Designing a minibinder against a DUF4387 domain-containing protein

The target is a DUF4387 domain-containing protein from Bacillota.

Target sequence: MRLMDYAEVIRSKNASPFITTLDIFFSDGEKYQTVRDSEAITPQAIAELYKIPLEDVLGIWFVDECLGIKISFLKPVPSDDPTCADLYGAQQSSPLFELNID

Starting binder: SRFAFLRNLSRDNLVSAYMMLQSPGPPVLFTFEVFKSFKDFEEALDYFRQYNPGLSRSVFRNLYNYLLYGEPFFEEFFFDEDEDEYWYFPDR

In silico complex, binder last:
Amino acid sequence: MRLMDYAEVIRSKNASPFITTLDIFFSDGEKYQTVRDSEAITPQAIAELYKIPLEDVLGIWFVDECLGIKISFLKPVPSDDPTCADLYGAQQSSPLFELNID
Amino acid sequence: SRFAFLRNLSRDNLVSAYMMLQSPGPPVLFTFEVFKSFKDFEEALDYFRQYNPGLSRSVFRNLYNYLLYGEPFFEEFFFDEDEDEYWYFPDR
């Protein structure tokens, strides 16, 4: 099953010029616990999905009380053409949609 | 509503989720008891602005009135639908 099959909402924000933050919220505790306990969301997985160095993954926080997951990382460096190639705000969460939750 | 997950949270967890959304850093948990401890809105706002100086007065007032007085809660105030923030709902 994919992350998008469990998540109620996935939100992305340009928290600063250089930092992207992602928040994932679930509708119930079982869905949240399944994703958390799968160990599919790791700094390595995020670095691979977003094509960034591992050290640029600033944090991953599992917040049981809110049924939420927060992910923050440094943005990939833009290409020489600032209008092409980069993940746009509306697309920043799309690499997460198809993450396998095994 | 698309923000049904907010209505399922306890009052403690709603404050925590709200503040979680305001920062890229480590989430800080809050309790409703801390929220209740302030003598007025201004004191509460000043306290939470230590964790996020940019905390919107109007959004925070909506949360404050909902939690303390049961006034209507407007989920739309939890997000900024501009170029800096995007919300995706997989079942929509």
């Amino acid at each position: 099953m994919r992350l998008m099959d469990y998540a109620e909402v996935i939100r992305s924000k340009n928290a600063s010029p250089f930092i992207t933050t992602l928040d994932i919220f679930f509708s119930d505790g079982e869905k949240y616990q399944t994703v958390r306990d799968s160990e599919a969301i790791t700094p390595q997985a995020i670095a691979e999905l977003y094509k960034i160095p591992l050290e640029d993954v600033l944090g991953i926080w599992f917040v049981d009380e809110c049924l939420g997951i927060k992910i923050s990382f440094l943005k990939p460096v833009p290409s020489d053409d600032p209008t092409c190639a980069d993940l746009y705000g509306a697309q920043q969460s799309s690499p997460l949609f198809e993450l396998n939750i095994d | 509503s698309r923000f049904a997950f907010l209505r399922n949270l306890s009052r403690d967890n709603l404050v925590s989720a709200y503040m979680m959304l305001q920062s890229p850093g480590p989430p800080v948990l809050f309790t409703f008891e801390v929220f209740k401890s302030f003598k007025d809105f201004e004191e509460a706002l000043d306290y939470f602005r230590q964790y996020n100086p940019g905390l919107s007065r109007s959004v925070f007032r909506n949360l404050y009135n909902y939690l303390l007085y049961g006034e209507p809660f407007f989920e739309e105030f939890f997000f900024d639908e501009d170029e800096d923030e995007y919300w995706y709902f997989p079942d929509r």

All structures and binding effects here are predicted from modelled interfaces, not measured.

1. Problem: Binder L21 lies against target R11, D23 and F25, and binder Y86 pairs backbones with target S12. Is L21E/Y86F a tighter or looser binder than the starting design, our baseline? Solution: Far looser, by prediction. No reliable complex forms, perhaps because glutamate puts charge beside an acid and an aromatic ring.

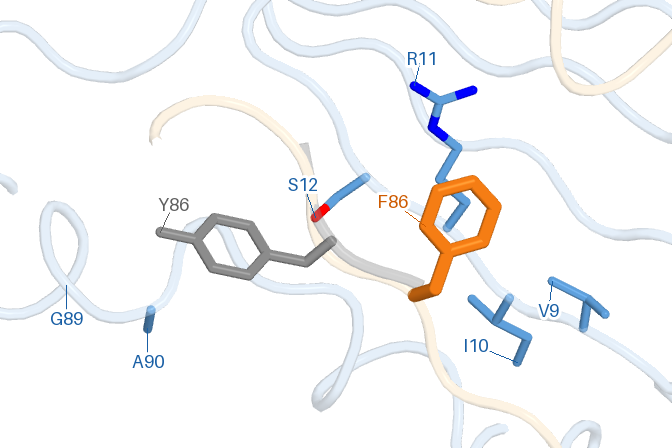
Y86F near target R11, S12, G89 and A90, with the old side chain gray, the new one orange and target residues blue. Dashes in these pictures mark polar contacts in a single prediction; the text counts only contacts that most of the models share.

2. Problem: Binder S16 and G25 graze the target, while Y88 contacts target F97 and P90 contacts target M4 and A7. What consequence does S16D/G25Q/Y88H/P90A have? Solution: Predicted binding becomes much weaker, with no dependable placement. Smaller side chains at 88 and 90 may sacrifice nonpolar packing.

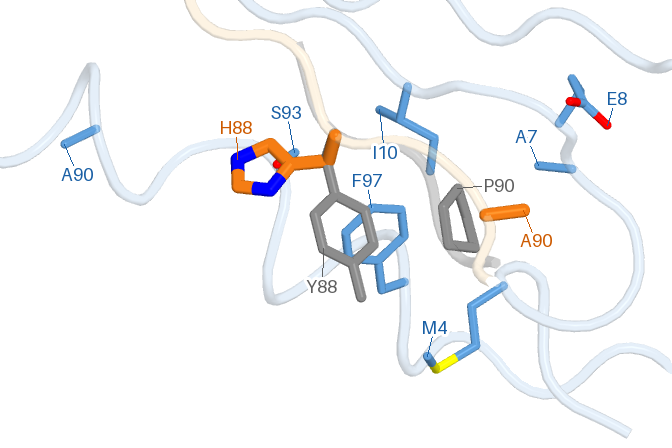
Y88H/P90A near target M4, A7, I10 and F97.

3. Problem: Binder F5 rests on target E8, V9 and F25, and binder P90 on target M4 and A7. Could F5M/P90Y cost some grip? Solution: Yes, the modelled grip loosens greatly and the binding mode becomes uncertain. Either original ring may matter.

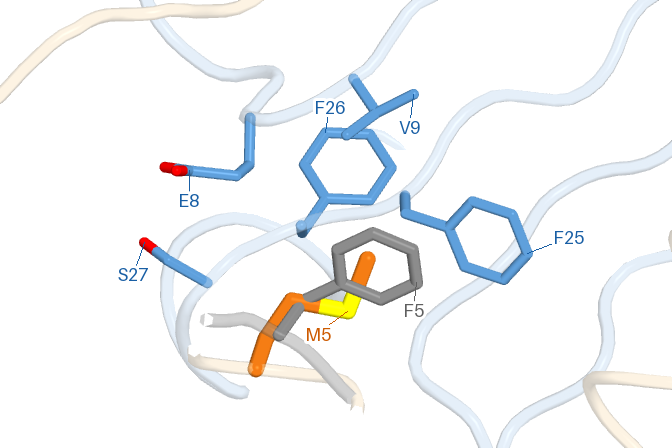
F5M near target E8, V9 and F25.

4. Problem: Binder M20 nestles among target F25, V63, G68 and K70. Binder S16 brushes target C66, E85 forms a salt bridge with target R11, and Y86 pairs with target S12. Is the effect of S16E/M20Q/E85N/Y86L on predicted affinity positive, negative or null? Solution: Strongly negative. No convincing complex emerges, plausibly because a nonpolar anchor turns polar and a charge pair disappears.

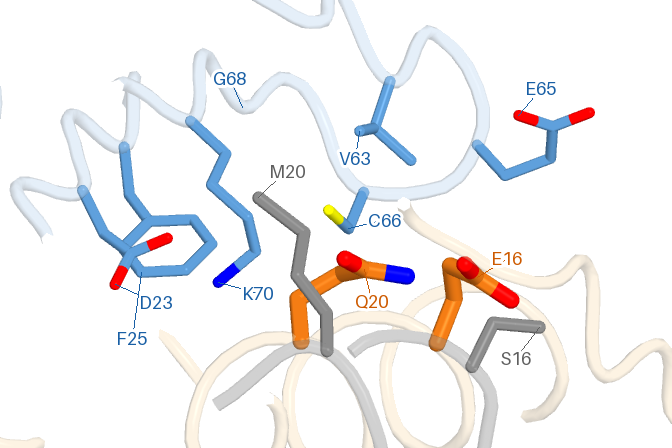
S16E/M20Q near target F25, V63, E65, C66 and K70.

5. Problem: Binder D84 pairs backbones with target N14, and binder W87 covers target V9 and R11. Does D84N/W87Y bind more tightly or more loosely than the baseline? Solution: More loosely, in the model. Both positions keep their partners, so the contacts leave the loss unexplained.

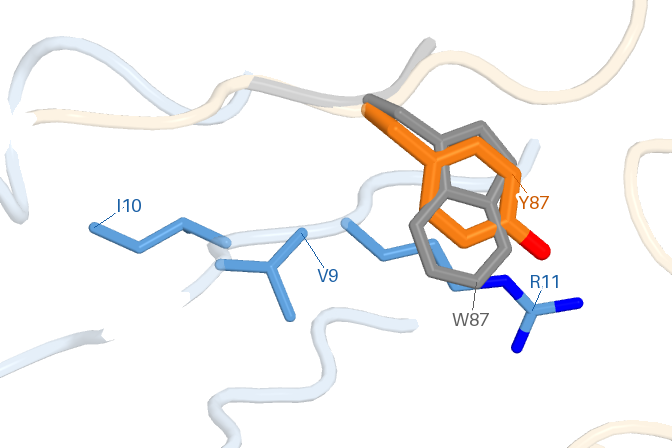
W87Y near target V9, I10 and R11.

6. Problem: Binder P26 leans on target W61, and binder R57 makes no lasting contact. What does P26S/R57E do to binding? Solution: Computed binding weakens. Serine hydrogen-bonds to W61, but packing is rearranged, with binder P24 leaving target A15 and P27 leaving target V63. Proline may help shape this loop.

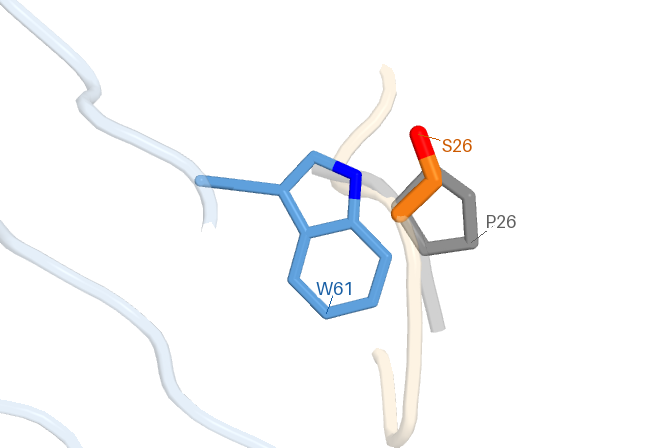
P26S beside target W61.

7. Problem: Binder S16, in the second helix, skims target C66, while binder L63 has no steady partner. Could S16I/L63F cost some grip? Solution: No, the predicted grip tightens, and this becomes the baseline. Binder I16 packs against target E65, while binder F5, M20 and E83 gain target S27, D23 and K13, respectively. Isoleucine may fill space that serine leaves open, though L63F could contribute indirectly.

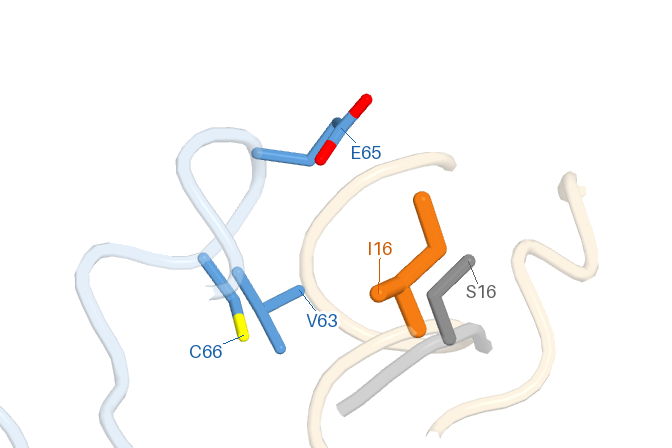
S16I near target V63, E65 and C66.

8. Problem: Binder loop residues F30 and E75 lack steady target contacts. Is the effect of F30R/E75D positive, negative or null? Solution: Positive for predicted affinity, and both changes join the baseline. Neither new residue engages the target, but binder N52 now hydrogen-bonds to target K13, and binder D91 no longer sits near the like charge of target E8. The benefit appears indirect.

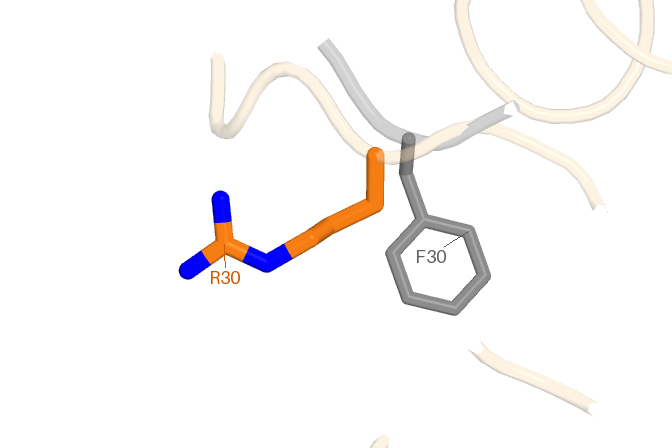
F30R, with no target residue close enough to draw.

9. Problem: Binder N52 hydrogen-bonds to target K13, and binder D80 has no regular partner. Is N52W/D80Q tighter or looser than the baseline? Solution: Much looser, by prediction. The hydrogen bond goes and binder D91 again approaches target E8, although binder D82 picks up K13. Bulky tryptophan may disturb the surrounding loops.

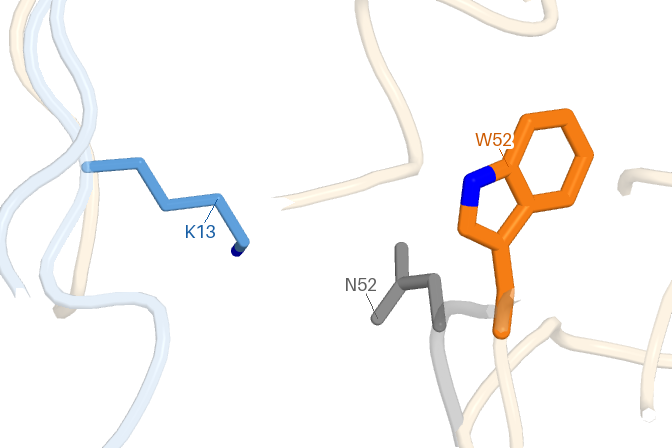
N52W near target K13.

10. Problem: Binder L9 touches target C66, while binder Y88 pairs backbones with target I10 and lies against target F97. What follows from L9F/Y88E? Solution: Modelled binding weakens. Binder F9 keeps C66, but E88 only grazes target E8, and binder D84 loses its backbone bond to target N14. Removing the aromatic ring probably unsettles the strand.

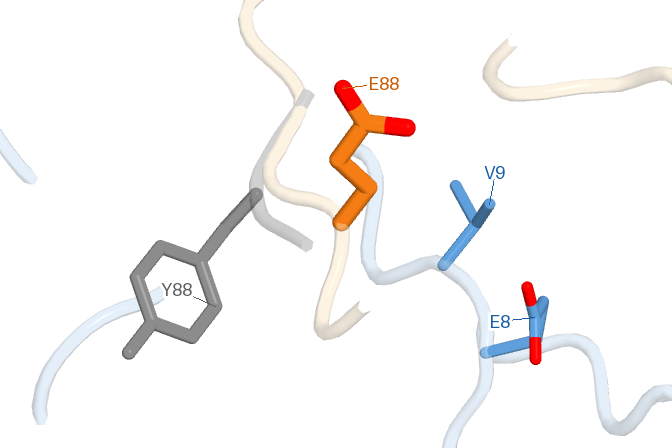
Y88E near target E8 and V9, with the old binder laid onto the new pose.

11. Problem: Binder P24 bonds through its backbone to target S72, and binder E85 pairs with target R11 beside K13. Could P24V/E85R loosen the grip? Solution: Yes, the predicted grip loosens sharply, leaving no trustworthy arrangement. Arginine is likely repelled by those basic target residues, and losing proline may add harm.

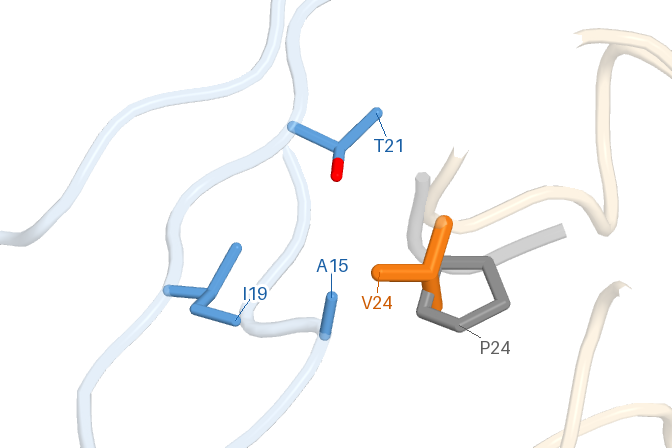
P24V near target A15, I19 and T21.

12. Problem: Binder P26 contacts target W61, and binder N52 bonds to target K13. Is the effect of P26G/N52S on computed affinity positive, negative or null? Solution: Strongly negative, with no settled binding mode. Glycine, like serine earlier, may leave the loop at 26 too flexible, though neither is tested alone.

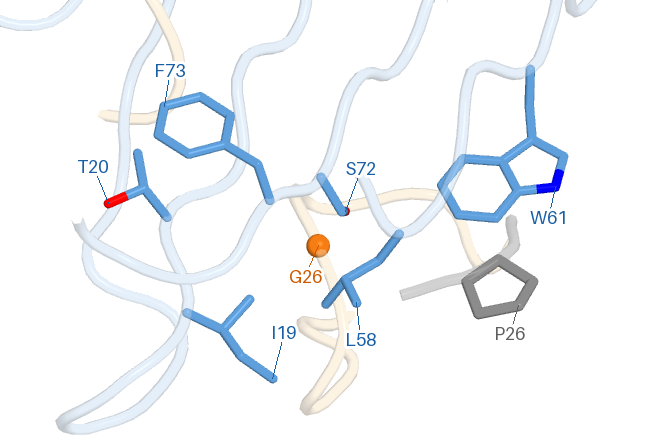
P26G near target W61 and S72, with the variant laid onto the earlier design's pose.

13. Problem: Binder P27 sits against target W61 and V63, and binder L29 just reaches V63. Is P27M/L29N tighter or looser than the baseline? Solution: Far looser in the model, which cannot place it reliably. The loop may need both its stiffness and its nonpolar surface.

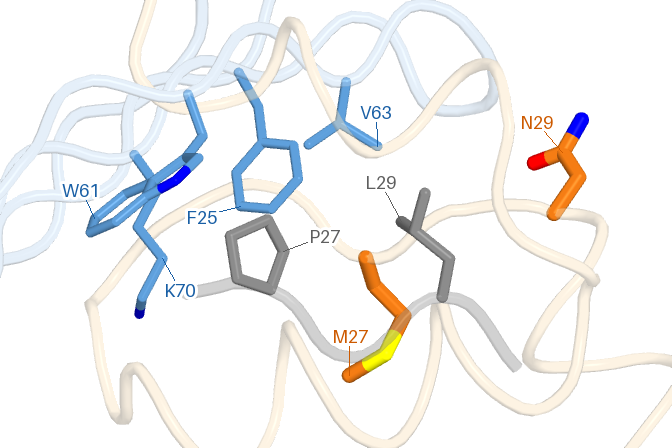
P27M/L29N near target W61, V63 and K70, with the variant laid onto the earlier design's pose.

14. Problem: Binder F5 contacts target E8, V9, F25 and S27, and binder G25 skims target W61. Binder Y86 pairs with target S12, and F89 covers target V9. What consequence does F5Y/G25Q/Y86F/F89R have? Solution: Predicted binding becomes much weaker. The binder shifts: Y5 keeps only target F25, Q25 meets target W61, and F86 moves to target R11. Binder R89 bonds to the target backbone but approaches the positive target K31. The new contacts apparently cannot repay the displaced ones.

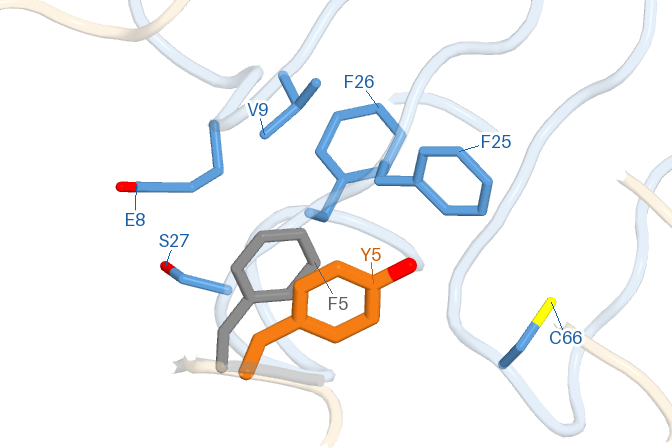
F5Y near target E8, V9, F25 and S27.

15. Problem: Binder F5 occupies that same patch, and binder I16 touches target E65. Could F5Y/I16F cost some grip? Solution: Yes, a great deal, by prediction. Binder F16 keeps E65, but Y5 loses target S27 and binder N52 loses target K13. These modest differences hardly explain the drop; the added hydroxyl or the bulkier F16 may fit poorly.

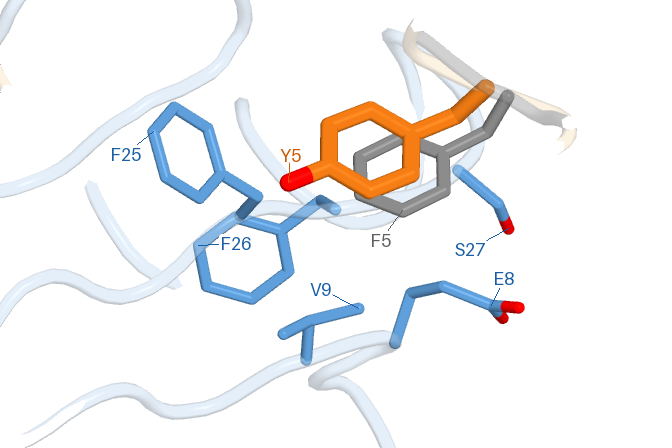
F5Y beside target E8, V9, F25 and S27.

16. Problem: Binder L21 contacts target R11, D23 and F25, while binder Q22, V34 and S58 have no steady partners. Is the effect of L21I/Q22R/V34E/S58R positive, negative or null? Solution: Positive for predicted affinity, giving a new baseline. Binder I21 retains F25 and the backbone bond to R11, and binder R30 gains a salt bridge with target E65. That bridge may outweigh losses such as binder N52's bond to target K13, but no single change can take the credit.

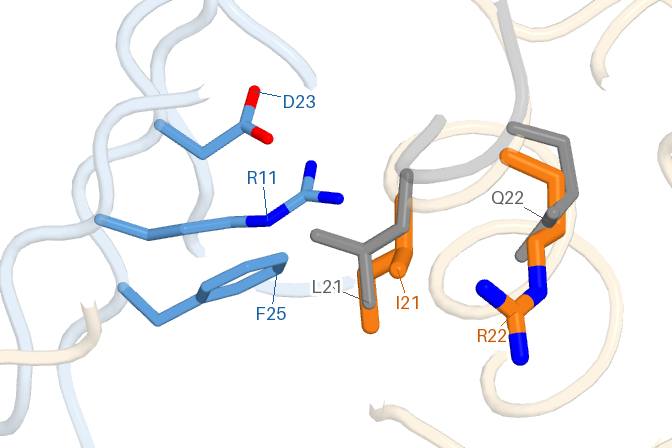
L21I/Q22R near target R11, D23 and F25.

17. Problem: Binder F5 lies on the target's V9 and F25 patch, I16 on target E65 and A17 on target C66, while G25 brushes target W61 and K70. Is F5Y/I16V/A17I/G25N tighter or looser than the baseline? Solution: Far looser, as modelled. Binder Y5 keeps its partners and I17 adds target F25, but binder N13 loses its hydrogen bond to target E65. Extra bulk at 17 may unseat the helix.

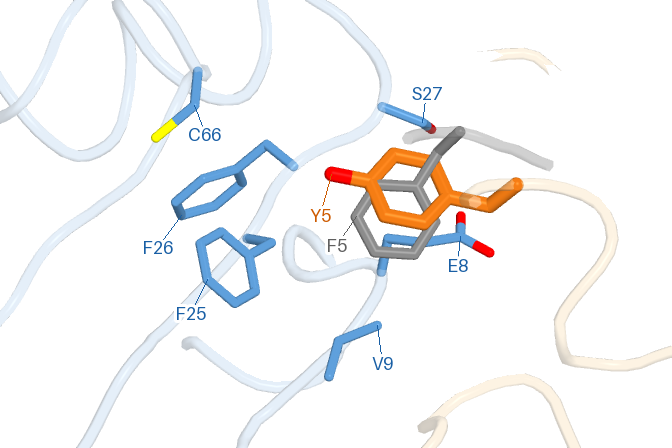
F5Y near target V9, F25, S27 and C66.

18. Problem: Binder F5 and M20 share target F25, and M20 also reaches target D23, V63 and G68 through K70. What does F5N/M20W do to binding? Solution: Predicted binding becomes far weaker, with no credible complex. Tryptophan may overfill the methionine site, while asparagine gives up aromatic packing.

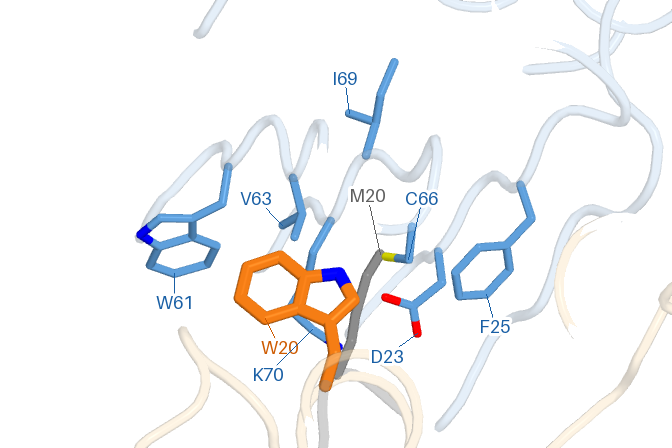
M20W near target D23, F25, V63 and K70.

The best design is design 16, which carries S16I/L21I/Q22R/F30R/V34E/S58R/L63F/E75D and is predicted to bind far better than the start.

Final binder: SRFAFLRNLSRDNLVIAYMMIRSPGPPVLRTFEEFKSFKDFEEALDYFRQYNPGLSRRVFRNFYNYLLYGEPFFDEFFFDEDEDEYWYFPDR

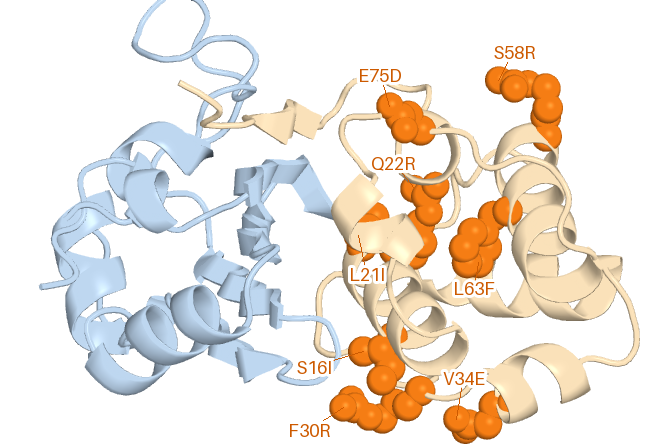
The final complex, with the target pale blue, the binder pale orange and side chains that differ from the start as orange spheres.

What does this target want? Because every change comes with others, preferences at single positions remain inferences. Around target F25, the predictions favor nonpolar binder residues: phenylalanine at 5, methionine at 20 and isoleucine or leucine at 21. Beside target E65 and C66, they favor binder N13 for hydrogen bonding, I16 for packing, a small A17 and a positive R30. They also favor keeping binder prolines 26 and 27 against target W61 and V63.

Along target I10 to N14, the predictions favor backbone pairing with a binder strand that offers acidic E85 to target R11, aromatic W87 to target V9 and R11, and Y88 to target M4 and F97. They disfavor designs that put polar groups at binder 5, 20 or 21, add bulk at 17 or 20, replace the loop prolines, reverse the charge at 85 or give up the tyrosine at 88.